Shaping a minibinder against a Mesorhizobium HEPN domain protein

The starting design is a 66-residue minibinder with two helices, and it has no reliably predicted way of sitting on its target, a HEPN domain-containing protein from an unclassified Mesorhizobium. Every binding outcome here comes from a computed assessment of a modelled structure, and nothing is measured.

Starting binder: HSRRRRRRRLRAGSNNHRRRRRRLLRKMQKLFDKVFKSLDSDDSSSDEEDIQRFKKLLKEVLKFFR

Target, possibly one domain of the full protein: MDGNSRKSILLSAASYFENALANIVEEFARNSSANTMVGDLIKARVISRQYQTWFDWDKNNANKFYQMFGDVFREHMTSLVRNRVQFDEAAKAFLEIGRDRNRLVHQDFGSFTVEKTTSEIYDQYKKARGFVEMVERELDYCCSKATTRGL

Structure prediction before any mutation:
């Protein structure tokens, strides 16, 4: 397994996560209001070209991202992550892939060395995927509670 | 109280688009898992083909999300 293949896979994983999270946030916004203008506003001002601002990539937590949805959601996610090691590890793995992507974009691609083996990258990808799945599940749960009023 | 009749058609089209988007993301996830498993083996020719298919699928997914 050569280093360029590992770099390419890391960039692809980061791109996949960006699109998956952008989709999750857009779906949350559009499912939360019958007025399509709300979804359009959120897409235009929160999602488009804003993904990198959703996270503090130098931290080991995603609290900046949770805060985008308000104090109640941030406290919910902080408690969940604090009480479950697997969710804490998922957030850390996701942020590390984002940091690796940022190094690859900002540094000479050929000079950046991926120290991880292919197996370690796969393990990290699986954990990071768990973060994306957790975000989707917890936003769907909160949306489902609000939807109960509209059934 | 025909509040949903015309909105229902627009909403149905939007829901179909979003359902297709979710299916493409799941397909991408499965292919990505296959690429990682292939790269963890000693078969380098299979690795390159899977990487190229993954890159093509990612381009298709990105066009869909525009």

Each step makes one or more swaps in the template, meaning the best binder so far. Swaps carry forward only when their variant becomes the new template.

Would p.Leu10Val + p.Lys37Glu hurt how this binder sticks to the target?

Result: No, likely no real effect. Both swaps lie in the binder's first helix. The model finds no dependable placement before or after, so there are no contacts to interpret, and the starting design remains the template.

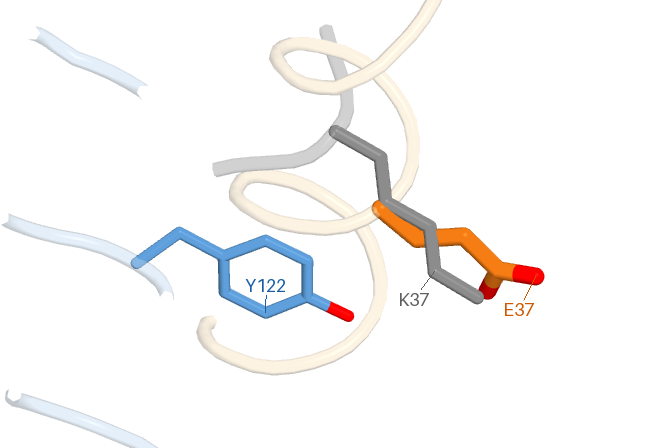
Close-up of p.Lys37Glu with target Tyr122, showing the old side chain in gray, the new one in orange and the target in blue. Each close-up shows one of several predicted models, with close polar atoms joined by dashes; the text goes by what most predictions agree on, which may be fewer bonds.

What's the verdict on p.Arg18Phe?

Result: Neutral, with predicted binding unchanged. An aromatic ring replaces a positive charge in the first helix, but the binder still lacks a settled position. The swap is dropped.

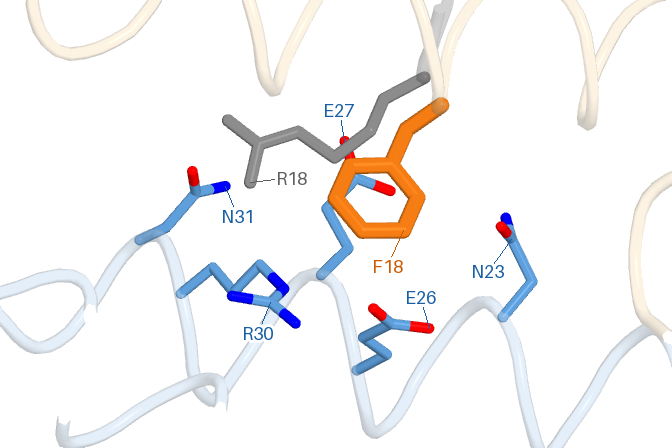
The p.Arg18Phe swap with target Asn23, Glu26, Glu27, Arg30 and Asn31.

Is the p.Asp47Phe variant predicted to bind the target more strongly?

Result: Yes, it appears to bind more strongly. The binder now has a credible placement, with Phe47 in its second helix resting against target Ser5 and Ile9. Aspartate is short and a poor helix former, so a longer side chain may both support the helix and reach this patch better. This variant becomes the template.

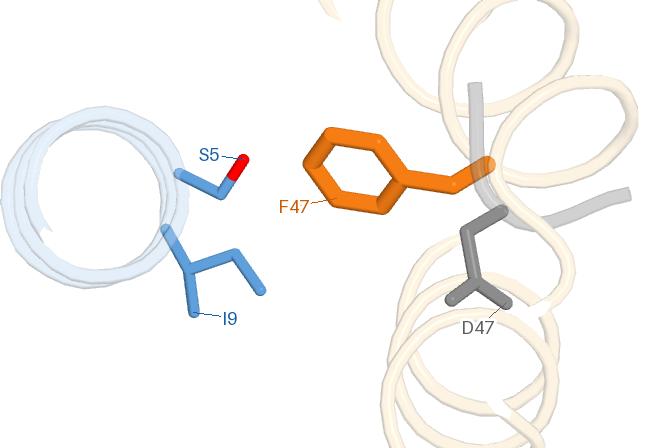
The p.Asp47Phe swap with target Ser5 and Ile9.

How would binding shift if the binder took on p.Phe32Leu + p.Leu62Gln?

Result: It is predicted to strengthen greatly. In the first helix, binder Phe32 lies against target Ile9, Ser12, Ala13 and Tyr125, whereas Leu32 meets Ser12, Tyr16 and Tyr125. Binder position 62, in the second helix, only grazes target Asn19 either way. Binder Asp33 also gains a hydrogen bond to target Tyr122. Leucine may fit better between the tyrosines, but the step does not separate the swaps. Both carry forward.

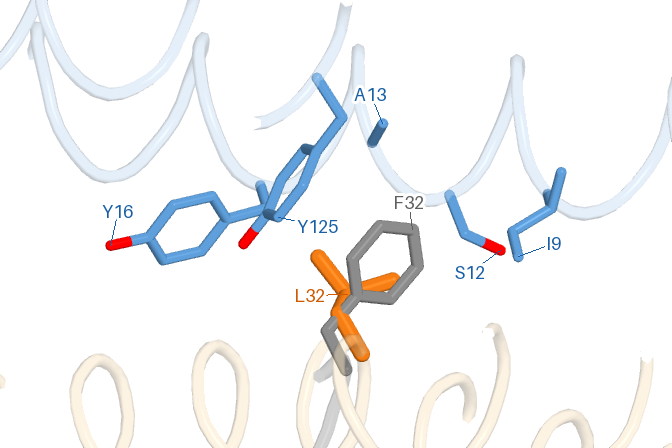
The p.Phe32Leu swap with target Ile9, Ser12, Ala13, Tyr16 and Tyr125.

Is p.Phe36Asp + p.Ile51Leu bad news for binding?

Result: Yes, predicted binding suffers badly. Binder Phe36, in the first helix, nestles among target Ile9, Ile121, Tyr122 and Tyr125, and aspartate keeps only Tyr122. In the second helix, binder position 51 skims the target with either residue. A short, charged group in a hydrophobic pocket is the likelier cause, though it is not tested alone. Neither swap is kept.

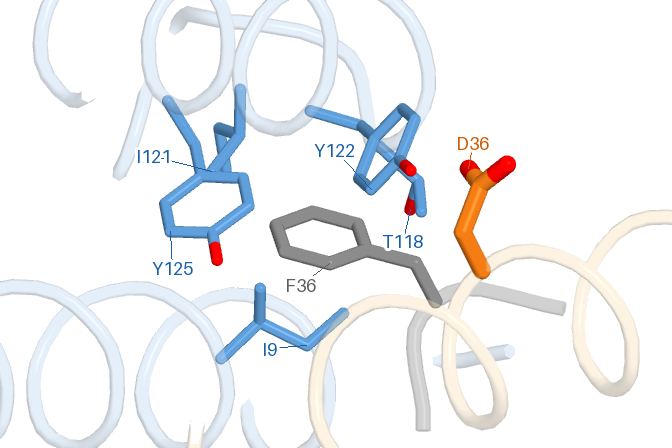
The p.Phe36Asp swap with target Ile9, Ile121, Tyr122 and Tyr125.

Plainly, does p.Phe47Glu + p.Phe65Met help or harm binding?

Result: Neither, really, in the prediction. Binder Glu47 leans on target Ile9 where the template's Phe47 meets Ser5, so a ring seems dispensable here. Late in the second helix, binder Met65 keeps target Asn19 and Ala22, adds Glu18, and gives up Asn23 and Ile47. The template stands.

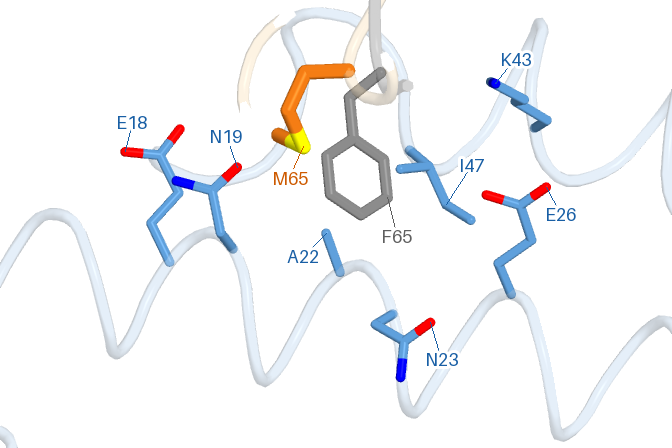
The p.Phe65Met swap with target Glu18, Asn19, Ala22, Asn23 and Ile47.

Would p.Phe36Leu hurt the binder's hold on the target?

Result: No, no real effect is expected. Binder Leu36 loses target Ile121 but still reaches Ile9, Tyr122 and Tyr125. This suggests the pocket needs hydrophobic bulk more than an aromatic ring. The template keeps Phe36.

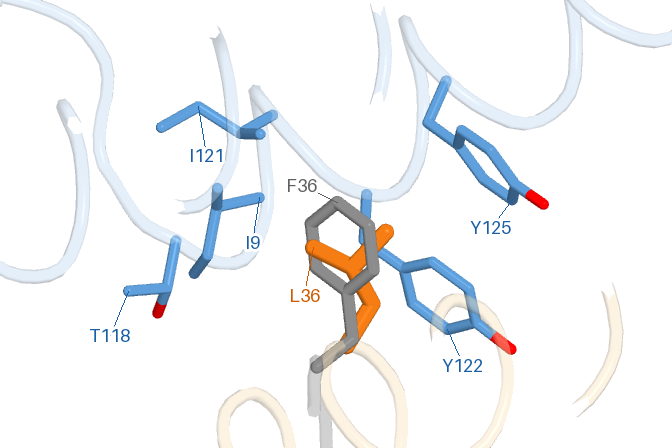
The p.Phe36Leu swap with target Ile9, Ile121, Tyr122 and Tyr125.

What's the verdict on p.Phe47Tyr + p.Gln62Leu?

Result: Unfavourable, with weaker predicted binding. Binder Tyr47 adds a hydrogen bond to the backbone of target Ser5, and Leu62, like glutamine, just brushes target Asn19. Meanwhile binder Leu39 loses target Ser5 and Arg6, and binder Arg18 approaches the like charge of target Arg30. These shifts may outweigh the new bond, but either swap could be responsible. Both are dropped.

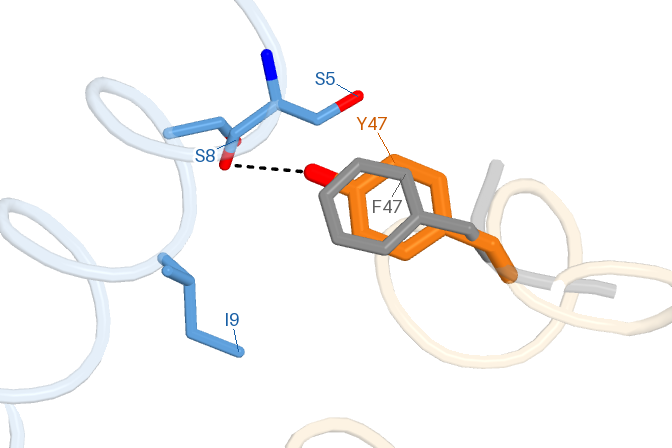
The p.Phe47Tyr swap with target Ser5, Ser8 and Ile9.

Is the p.Val35Met + p.Ser44Ala variant predicted to bind more strongly?

Result: Yes, it appears to. In the first helix, binder Met35 covers target Ile9 as valine does. In the second, binder Ala44 meets target Met1, where serine has no stable contact, and binder Leu39 and Phe47 join it there. A small hydrophobic cluster may explain the gain, although neither swap is isolated. This is the new template.

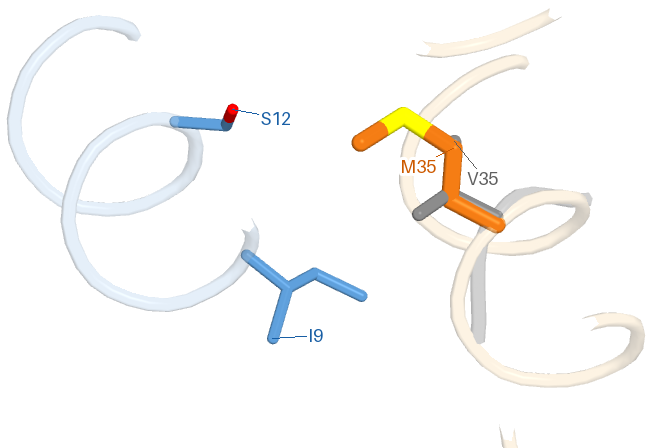
The p.Val35Met swap with target Ile9 and Ser12.

How would binding shift with p.Ala44Leu + p.Phe54Arg?

Result: It is expected to weaken sharply. Binder Leu44 still touches target Met1. Midway along the second helix, binder Phe54 lies against target Ser12 and Tyr16; arginine hydrogen bonds to Ser12 but leaves Tyr16. Hydrogen bonds from binder Gln29 to target Tyr16 and binder Asp33 to target Tyr122 also vanish. A charge may disrupt this closely packed region, though the larger Leu44 could contribute. The template is unchanged.

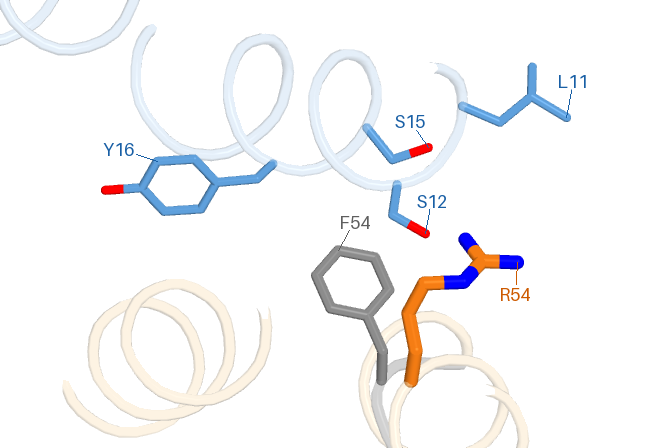
The p.Phe54Arg swap with target Leu11, Ser12, Ser15 and Tyr16.

Is p.Asp40Ile + p.Arg66Lys bad news for binding?

Result: No, the prediction is neutral. Late in the first helix, binder Asp40 hardly reaches target Thr118, while isoleucine rests on Thr118, Ser119 and Tyr122. The binder's terminal Lys66 makes a backbone hydrogen bond to target Ser48, which arginine only grazes. The added contacts bring no evident gain, and neither swap stays.

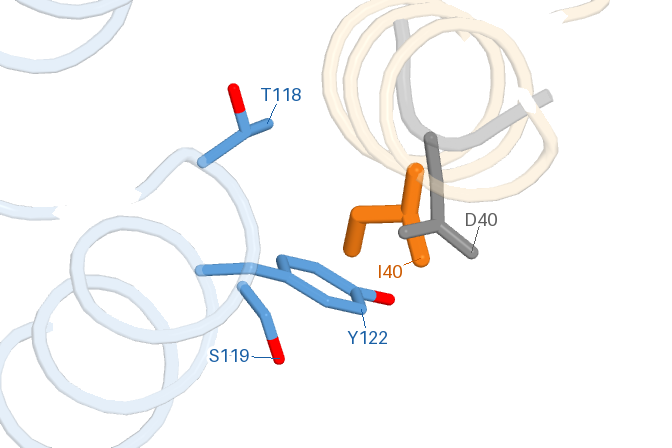
The p.Asp40Ile swap with target Thr118, Ser119 and Tyr122.

Does p.Phe65Met on its own help or harm binding?

Result: Neither, according to the model. Binder Met65 gives up the ring's packing against target Asn23 and Glu26 but keeps Ala22 and a backbone hydrogen bond to Ser48. The ring appears optional, and the template stays as it is.

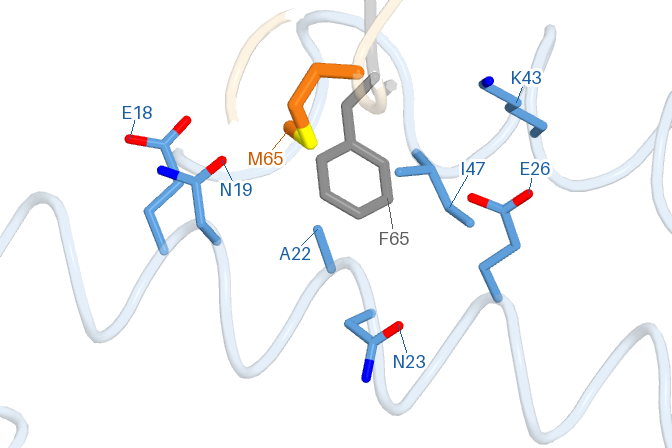
The p.Phe65Met swap with target Ala22, Asn23 and Glu26.

Would p.Lys27Asp hurt how the binder sticks?

Result: No, it is predicted to make little difference. This position in the binder's first helix has no lasting target contact with either residue, which probably explains why reversing its charge is tolerated. The swap is not kept.

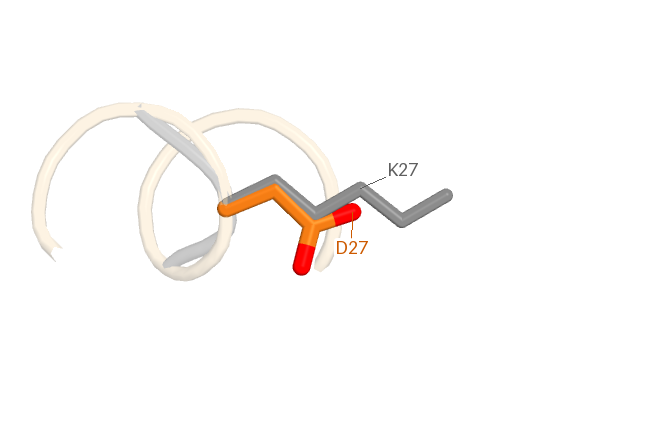
The p.Lys27Asp swap, with no target residue near enough to draw.

What's the verdict on p.Asp40Ile + p.Phe65Met?

Result: Neutral, with computed binding about the same. Binder Ile40 again gains target Thr118, Ser119 and Tyr122, while binder Met65 loses target Asn23 and Glu26, and binder Leu39 slips off target Met1 and Ile9. Gains and losses may cancel. The template holds.

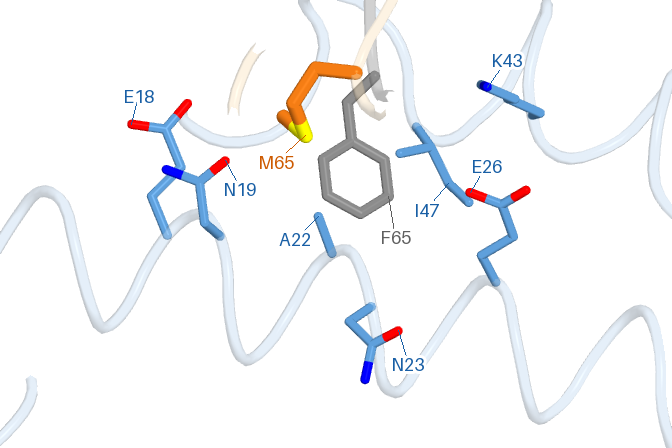
The p.Phe65Met swap with target Asn19, Ala22, Asn23 and Glu26.

Is the p.Gln29Glu variant predicted to bind more strongly?

Result: No, it appears comparable. In the first helix, binder Glu29 preserves glutamine's hydrogen bond to target Tyr16 and adds a salt bridge to target Arg129. It also sits near target Glu133, whose repulsion may offset that attraction. The template keeps Gln29.

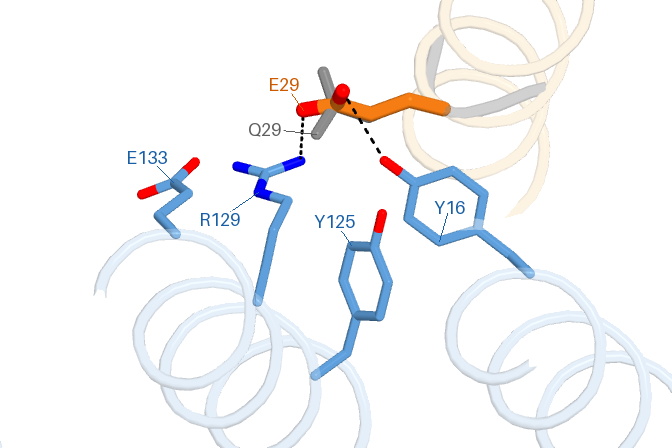
The p.Gln29Glu swap with target Tyr16, Tyr125, Arg129 and Glu133.

How would binding shift if the binder took on p.Val61His?

Result: It is not expected to shift. Binder His61, in the second helix, touches target Asn19 as valine does and adds a hydrogen bond to it. Binder Arg21 loses its salt bridge to target Glu26, perhaps evening the balance. The swap is set aside.

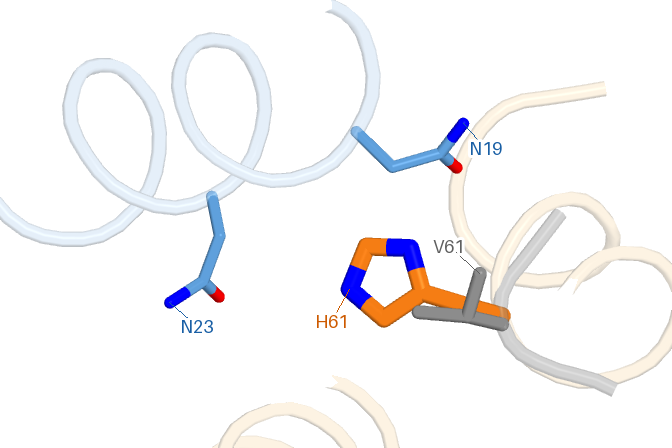
The p.Val61His swap with target Asn19 and Asn23.

Is p.Leu58Asn bad news for binding?

Result: No, modelled binding stays level. In the second helix, binder Leu58 rests on target Ser15, while asparagine instead hydrogen bonds to target Asn19, as binder Gln62 now does too. This polar patch seems to accept either kind of contact. Leu58 remains in the template.

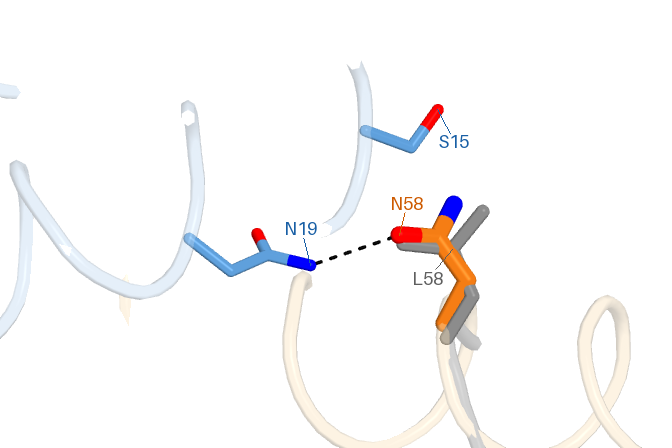
The p.Leu58Asn swap with target Ser15 and Asn19.

Plainly, does p.Leu25Met + p.Asp42Ser help or harm binding?

Result: It harms predicted binding. In the first helix, binder Met25 retains leucine's contacts with target Tyr16, Asn19 and Ala20 but loses Asn23. In the binder's connecting loop, Ser42 forfeits aspartate's hydrogen bond to the backbone of target Met1. Hydrogen bonds to target Tyr122 and Ser48 also disappear. Either swap could account for the decline, and neither is kept.

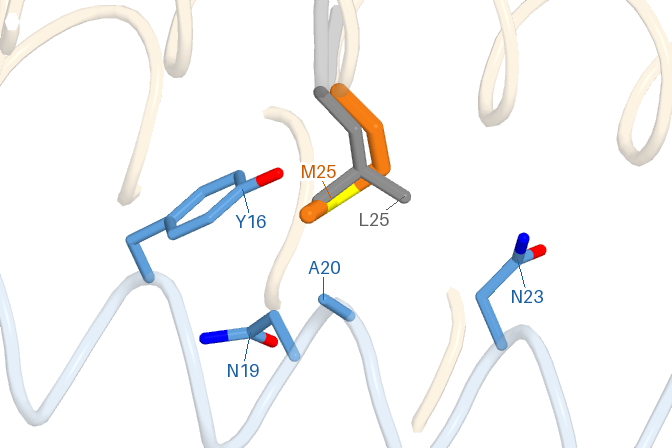
The p.Leu25Met swap with target Tyr16, Asn19, Ala20 and Asn23.

The best design overall carries p.Phe32Leu + p.Val35Met + p.Ser44Ala + p.Asp47Phe + p.Leu62Gln. It has a confidently modelled interface and is predicted to bind far better than the start.

Final binder: HSRRRRRRRLRAGSNNHRRRRRRLLRKMQKLLDKMFKSLDSDDASSFEEDIQRFKKLLKEVQKFFR

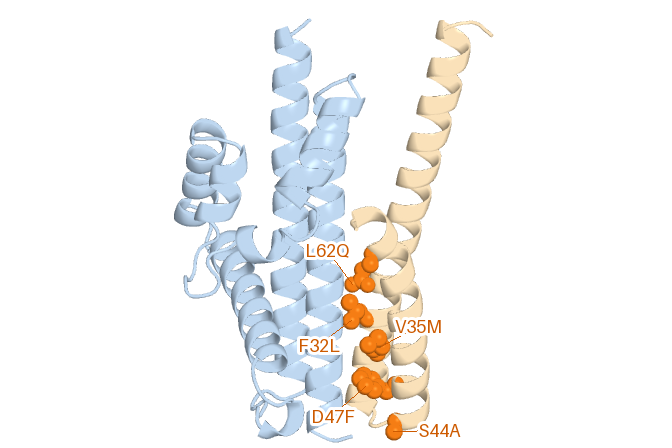
The whole final complex, with the target in pale blue, the binder in pale orange and side chains that differ from the start as orange spheres.

The predictions favour a binder whose first helix lays a hydrophobic stripe across target Ile9, Tyr16, Tyr122 and Tyr125. Binder Leu25, Met28, Leu32, Met35, Phe36 and Leu39 form that stripe, with either phenylalanine or leucine serving at position 36. From the second helix, they favour binder Phe54 against target Ser12 and Tyr16, alanine at 44 beside target Met1, and a side chain longer than aspartate at 47, such as phenylalanine, near target Ser5 and Ile9. Several of these preferences rest on paired swaps or on contacts alone.

Polar contacts surround this core in the model. Binder Arg21 and Arg22 pair with target Glu26 and Glu27, binder Gln29 bonds to target Tyr16, binder Asp33 engages target Tyr122 and Arg129, and binder Asp42 holds the backbone of target Met1. Binder positions 27, 29, 40, 58, 61, 65 and 66 tolerate the alternatives tried, and an extra hydrogen bond or packing contact among them brings no predicted gain.

The main thing to avoid is a charged residue in place of binder Phe36 or Phe54, since the variants carrying Asp36 or Arg54 show the largest predicted losses. The predictions also disfavour pairing binder Tyr47 with Leu62, or Met25 with Ser42.